Student: How does a small helical binder grip a patch of β-strands and loops where hydrophobic side chains lie among both acids and arginines? The target is a DUF3011 domain-containing protein from Cyanophyceae.

Target sequence: MFRQILLSSLGLLLIYPLGSEPAAARTTRINCESQSGRTTRCPVNARWAQVRLIRTRSAATCEGNWDFQNGNIVVRNGCRGEFEVRTDDHHGNSGGGWDGNVYEEFRLPNIGRFVVDRRSYYDSGRIREFDAIVNGSRERWWANCRGGELGSGSRRIRSSREIDRVVDFVCEDRG

Starting 65-residue minibinder: LEFDPNAVANLSPDEAFRYMYRFEQELRQRIQYYENDPARRAAAERALEQLREYRRQRLEALFDQ

The predicted pose of the binder on its target:
Amino acid sequence: MFRQILLSSLGLLLIYPLGSEPAAARTTRINCESQSGRTTRCPVNARWAQVRLIRTRSAATCEGNWDFQNGNIVVRNGCRGEFEVRTDDHHGNSGGGWDGNVYEEFRLPNIGRFVVDRRSYYDSGRIREFDAIVNGSRERWWANCRGGELGSGSRRIRSSREIDRVVDFVCEDRG
Amino acid sequence: LEFDPNAVANLSPDEAFRYMYRFEQELRQRIQYYENDPARRAAAERALEQLREYRRQRLEALFDQ
Repeated sequence: MFRQILLSSLGLLLIYPLGSEPAAARTTRINCESQSGRTTRCPVNARWAQVRLIRTRSAATCEGNWDFQNGNIVVRNGCRGEFEVRTDDHHGNSGGGWDGNVYEEFRLPNIGRFVVDRRSYYDSGRIREFDAIVNGSRERWWANCRGGELGSGSRRIRSSREIDRVVDFVCEDRG
Repeated sequence: LEFDPNAVANLSPDEAFRYMYRFEQELRQRIQYYENDPARRAAAERALEQLREYRRQRLEALFDQ
């Protein structure tokens, strides 16, 4: 079902409403088209993603005429298709509403909008690593749950009330 | 397929951690992609474990400063 919505309706102009798939928060749709029979590569934000053809838009068949190679959808022989790209919490779904069961949003001084992905946690000793969407860009962050520190890569972020709230949240279930 | 620490040896710290994050994402996707190729899946799983141990060591060294 497609619906063109006035600016005030749902608050956004939606090209493809995806509210029917809760897991689709991590999926995107990409059109990739072989023009004049030429092989065409359409970049995806991840070198490895699950890609499936969801719609053929060409008279030429896409069956056997597309592939996913090294972060690109590859189409040939006149295949023009719409593809669904699924990546595990890392790319593909940004700018829409956040699922409150998976994401927790913070506003941090000098950093901005900081959205913690609860499903991205990886524990190793005193460290919990997690993904944060920082002003719309997904980045890898860490919390030292014993020391109360927050950082990304080799950088430690100076403590503040707001930074400590993030650490407390991320480390809440670490005993 | 292996994680080679020399791949990040000439990178700045920030670049090294970004590289390791991207490589981790690749390995996780390869593990899914090779669900019917046990040898390649196992190689990707070993590389992922190597990467994670190296990254842990880099982070622990940070806390010794």

Tutor: It has to cover greasy surface without stranding charges away from water or a partner. None of these binders has been made or assayed, so structures and outcomes alike are predictions.

Student: What would you expect Glu53→Gln to do to binding?

Tutor: Probably nothing, so the starting design remains the current lead. The pose shifts, but neither side chain at this helix 2 position keeps a contact with the target.

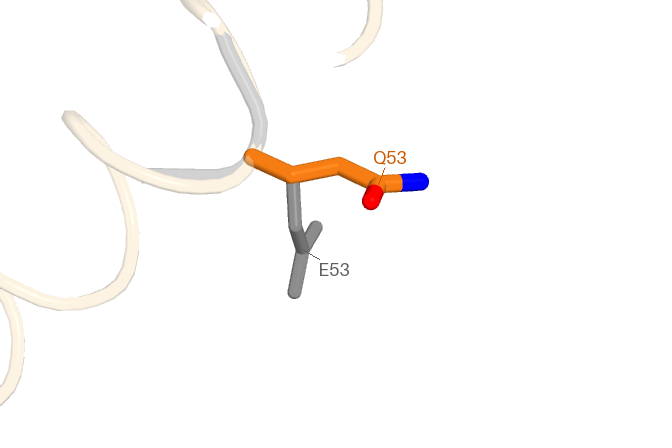
Glu53→Gln, with the old side chain gray and the new orange; target residues, blue in other close-ups, are too distant to appear. The close-ups each come from a single predicted structure, whose polar contacts are dashed; only those that persist from model to model count as bonds in the text.

Student: I can only budget for improvements. Does Gln29→Asp/Arg56→Ser qualify?

Tutor: It does; predicted binding rises, making this the current lead. On helix 2, Arg56 lies against target Ser124, whereas Ser56 hydrogen-bonds to target Glu129. Position 29, on helix 1, has no stable contact either way. As the binder resettles, its Arg28 pairs with target Asp131, and its Tyr21 trades a hydrogen bond to that aspartate for contact with target Glu139. Neither mutation can be credited alone.

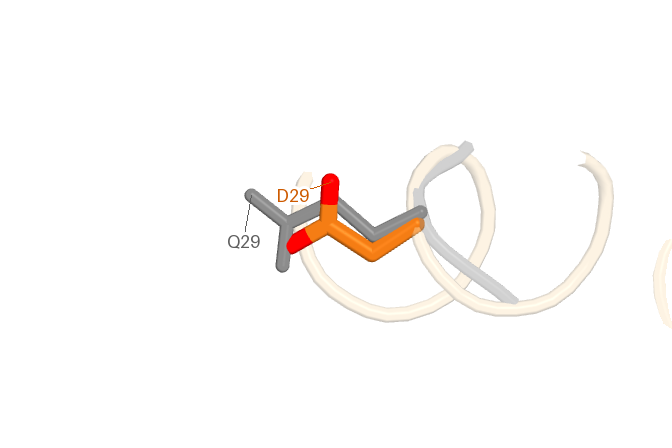
Gln29→Asp, with no target residue near enough to draw.

Student: Is Glu60→Phe predicted to be the better binder?

Tutor: No, worse. Glu60, on helix 2, forms a salt bridge with target Arg126 and hydrogen-bonds to its backbone. A phenyl ring can do neither, which may be why this candidate cannot be placed reliably.

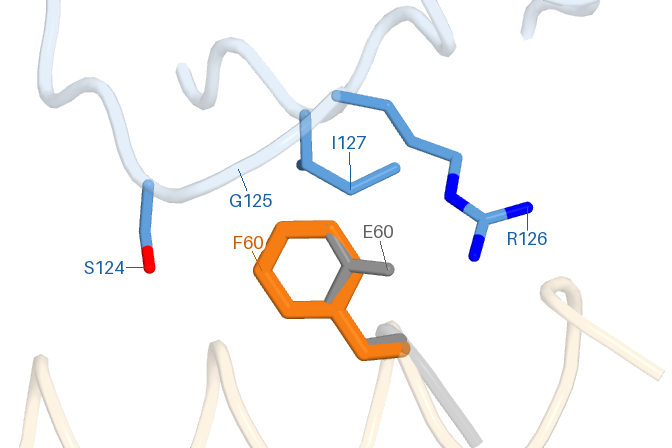
Glu60→Phe beside target Ser124, Arg126 and Ile127.

Student: What should Arg28→His/Leu59→Glu do?

Tutor: Probably weaken binding greatly, and no dependable pose emerges. Leu59, on helix 2, rests against target Ile127, Glu129 and Trp142, so glutamate would face hydrophobic groups and a like charge. Losing helix 1's Arg28 bridge to target Asp131 could also hurt.

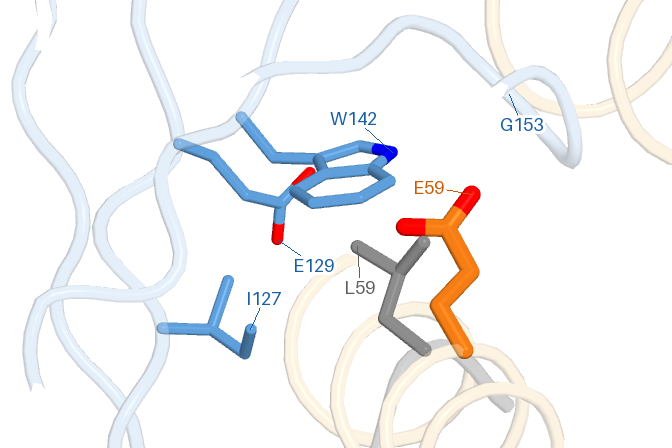
Leu59→Glu beside target Ile127, Glu129 and Trp142.

Student: Does Glu60→Ala earn a place in the budget?

Tutor: No; predicted binding falls, and the pose is uncertain. Alanine is small, so bulk alone is unlikely to explain the phenylalanine result. Both remove the side chain's polar contacts with target Arg126.

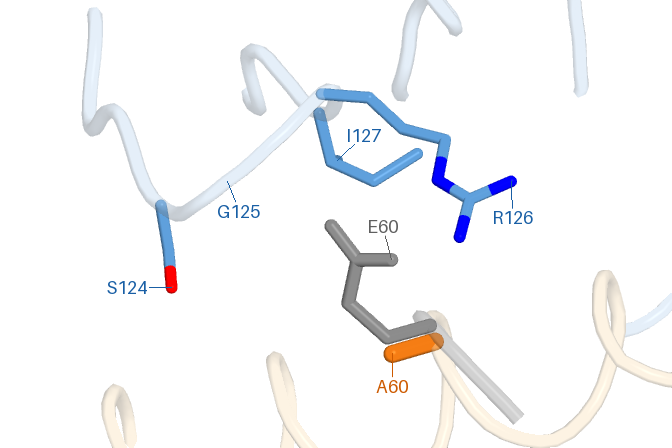
Glu60→Ala beside target Ser124, Arg126 and Ile127.

Student: Would Arg52→Trp bind better?

Tutor: No, it is predicted worse. Both side chains reach from helix 2 to target Tyr122, and tryptophan removes a positive charge near target Arg140. The pose moves, taking binder Tyr21 from target Glu139 to Gly153, but these contacts do not clearly explain the loss.

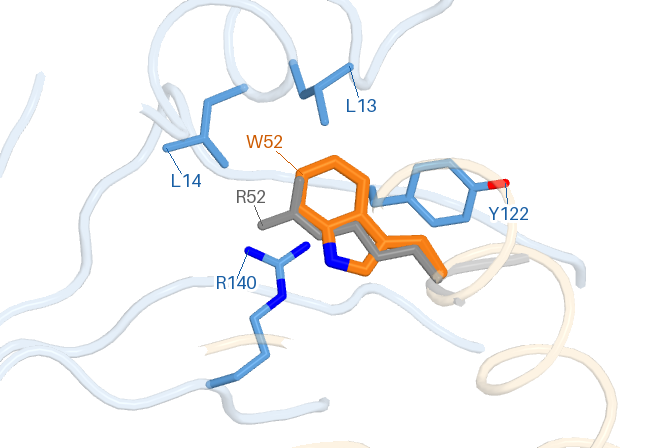
Arg52→Trp with target Tyr122 and Arg140.

Student: What do you expect from Leu62→Met/Phe63→Leu?

Tutor: Probably stronger binding, and this becomes the current lead. Near the end of helix 2, Leu62 offers a backbone hydrogen bond to target Arg156, while Met62 lies against target Trp142 and Ser154. Leu63 keeps phenylalanine's contacts with target Arg126, Ile127, Trp142 and Asn144, though not Arg156. Binder Glu49 also gains a hydrogen bond to target Tyr122. Together, the new side chains may fit better around the tryptophan.

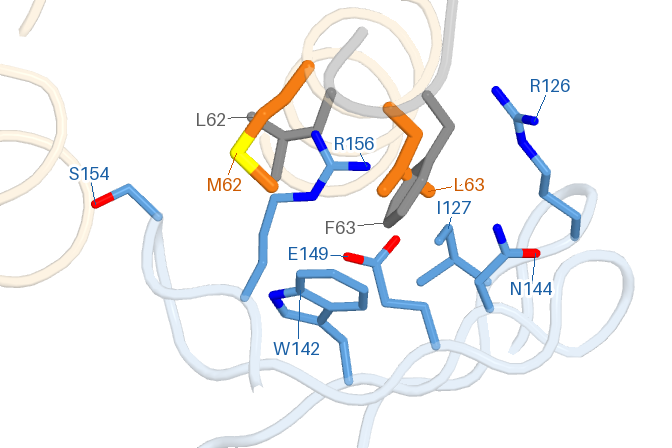
Leu62→Met/Phe63→Leu with target Arg126, Ile127, Trp142, Asn144 and Ser154.

Student: Does Val8→Asn/Phe17→Leu qualify as an improvement?

Tutor: No; predicted binding drops sharply. Phe17, on helix 1, covers target Gly153 and Ser154, while leucine reaches only the glycine in a shifted pose. A flat ring may suit that loop better. Binder position 8, itself in a loop, makes no lasting contact but could matter indirectly.

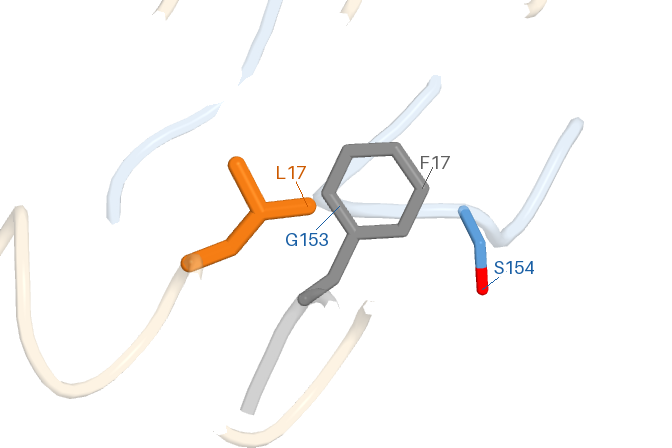
Phe17→Leu beside target Gly153 and Ser154.

Student: Is Gln25→Phe predicted to beat the current lead?

Tutor: Yes, by a wide margin, and it takes over. Gln25, on helix 1, has no steady partner, but phenylalanine settles against target Arg138 and Glu139, plausibly on the hydrocarbon stretches of these charged side chains. In the adjusted pose, binder Tyr21 hydrogen-bonds to the backbone of target Gly153, although binder Arg28 nears the like charge of target Arg138.

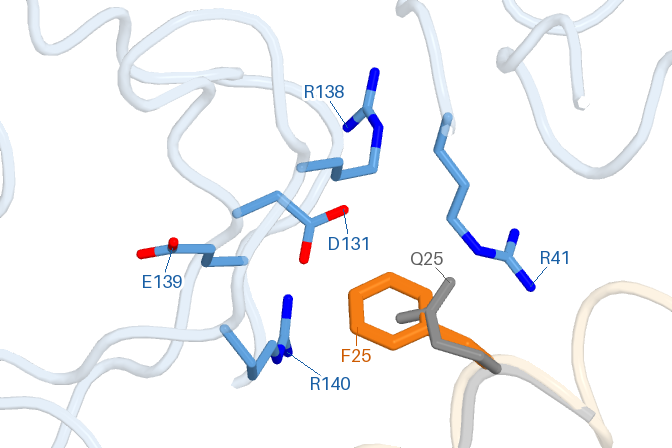
Gln25→Phe with target Arg138, Glu139 and Arg140.

Student: How would Gln32→Glu affect binding, if at all?

Tutor: Probably very little, so it is not kept. Gln32, on helix 1, only grazes target Asn70, and glutamate finds no regular partner.

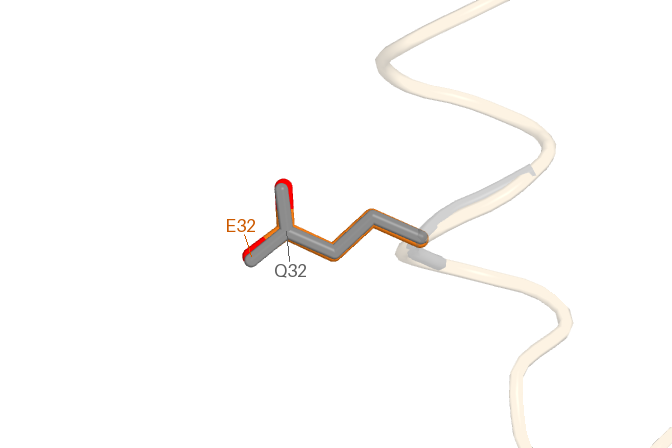
Gln32→Glu, with no target residue close enough to show.

Student: Is Arg52→Met/Leu63→Gln worth paying for?

Tutor: No; computed binding is far weaker. Met52 still meets target Tyr122, and Gln63 keeps leucine's neighbors, even adding a hydrogen bond to target Asn144. Burying an amide beside target Ile127 and Trp142 may cost more than that bond repays. The binder also shifts, separating its Phe25 from target Arg138 and its Arg28 from target Asp131. Either mutation could be responsible.

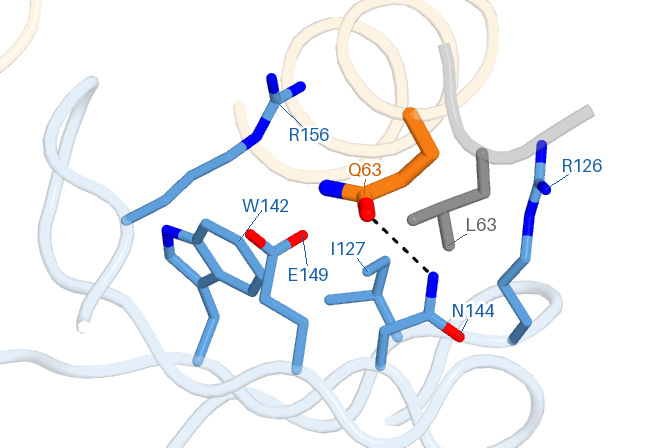
Leu63→Gln among target Arg126, Ile127, Trp142 and Asn144.

Student: Does Asp29→Thr/Met62→Glu make a better binder?

Tutor: No, it is predicted much worse, with no trustworthy pose. In the current lead, Asp29 forms a salt bridge with target Arg41 and touches target Gln69. Threonine lacks that charge, while Glu62 would put a carboxylate where methionine covers target Trp142. Both are plausible costs.

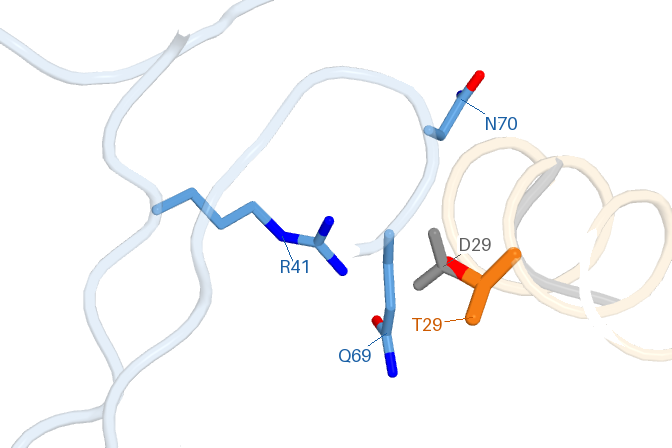
Asp29→Thr beside target Arg41, Gln69 and Asn70.

Student: What would you expect of Glu24→Ile/Arg28→Val?

Tutor: Probably much weaker binding, with the placement unresolved. On helix 1, Glu24 pairs with target Arg140 and Arg28 with target Asp131. The replacements can form neither salt bridge, and their β-branching may also destabilize the helix.

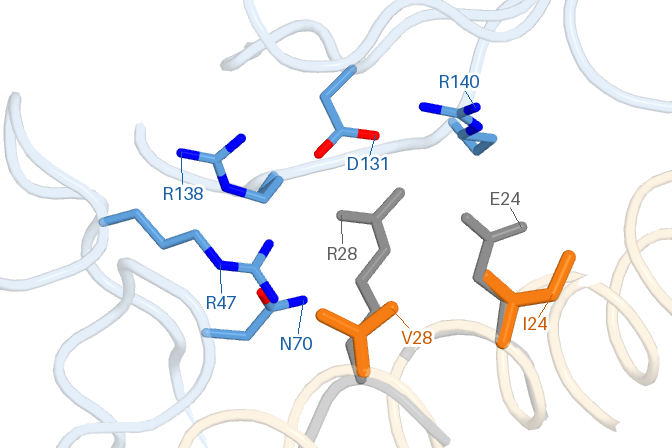
Glu24→Ile/Arg28→Val with target Asp131, Arg138 and Arg140.

Student: Does Tyr21→Phe/Asp29→Pro make the cut?

Tutor: It doesn't; modelled binding goes down. Phe21 stays against target Arg140 but loses tyrosine's packing and hydrogen bond at target Gly153. Proline gives up the bridge to target Arg41 and may distort helix 1. The shifted pose adds packing between binder Met62 and target Arg156, apparently too little to compensate.

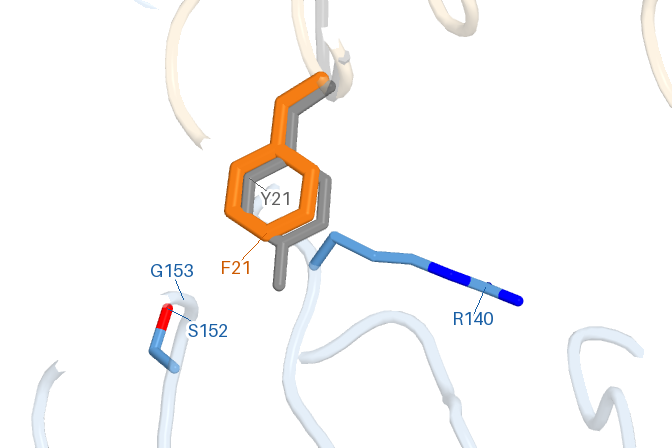
Tyr21→Phe beside target Arg140, Ser152 and Gly153.

Student: Is Tyr21→Gln/Glu60→Arg predicted to bind better?

Tutor: No, comparably, so the current lead stays. Gln21 leaves target Gly153 but touches Glu139 and hydrogen-bonds to the backbone of Arg140. Arg60 loses target Arg126, keeps Ile127 and hydrogen-bonds to Ser124, as binder Ser56 now does. New polar contacts may offset the lost ones, an option that phenylalanine and alanine side chains lack at position 60.

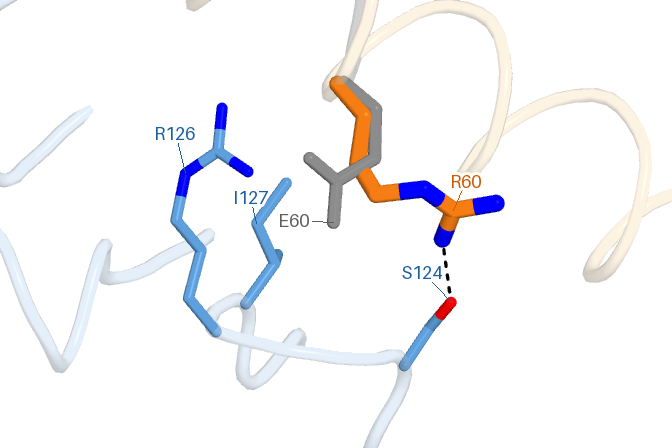
Glu60→Arg with target Ser124, Arg126 and Ile127.

Student: What should Asp14→Tyr/Glu53→Leu do to affinity?

Tutor: Probably nothing, and neither is carried forward. On helix 1, Asp14's hydrogen bond to target Ser154 gives way to a glancing contact. Binder position 53 only brushes target Tyr122 either way, while binder Met62 gains packing against target Arg156.

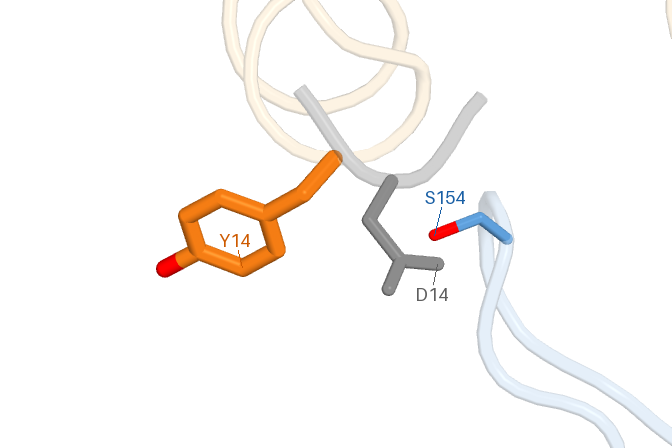
Asp14→Tyr beside target Ser154.

Student: Which candidate comes out best overall?

Tutor: The one carrying Gln25→Phe/Gln29→Asp/Arg56→Ser/Leu62→Met/Phe63→Leu. It is predicted to bind far better than the start, with a confidently modelled interface.

Its sequence: LEFDPNAVANLSPDEAFRYMYRFEFELRDRIQYYENDPARRAAAERALEQLREYRSQRLEAMLDQ

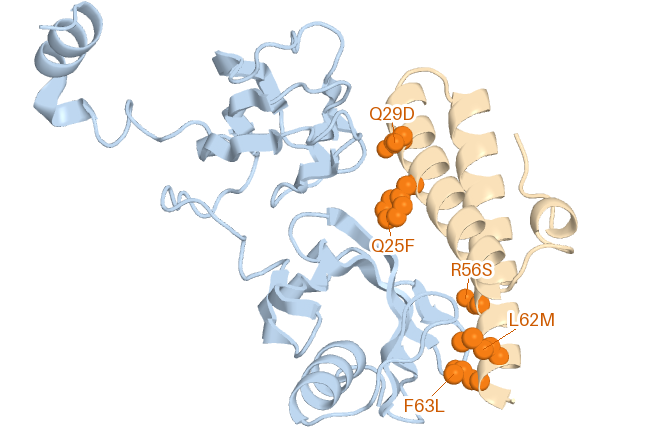
The final complex, with the target pale blue, the binder pale orange and side chains that differ from the start as orange spheres.

Student: So what does this target want from a binder?

Tutor: The predictions favor hydrophobic side chains at binder positions 59, 62 and 63 around target Trp142, and aromatic rings at 17, over target Gly153 and Ser154, and at 25, against target Arg138 and Glu139. Phe25 is the only gain traced to a single mutation.

Around these, they favor complementary charges: binder Glu24, Arg28 and Asp29 facing target Arg140, Asp131 and Arg41 respectively, though that evidence comes from paired mutations. Binder positions 21 and 60 appear to want hydrogen-bonding side chains, with tyrosine and glutamate about matched by glutamine and arginine together, and position 52 fares best as arginine.

They argue against polar groups in the hydrophobic cluster, nonpolar residues at 60, stripping helix 1 of its salt bridges, and probably proline within that helix. Peripheral binder positions 32 and 53 show little to gain.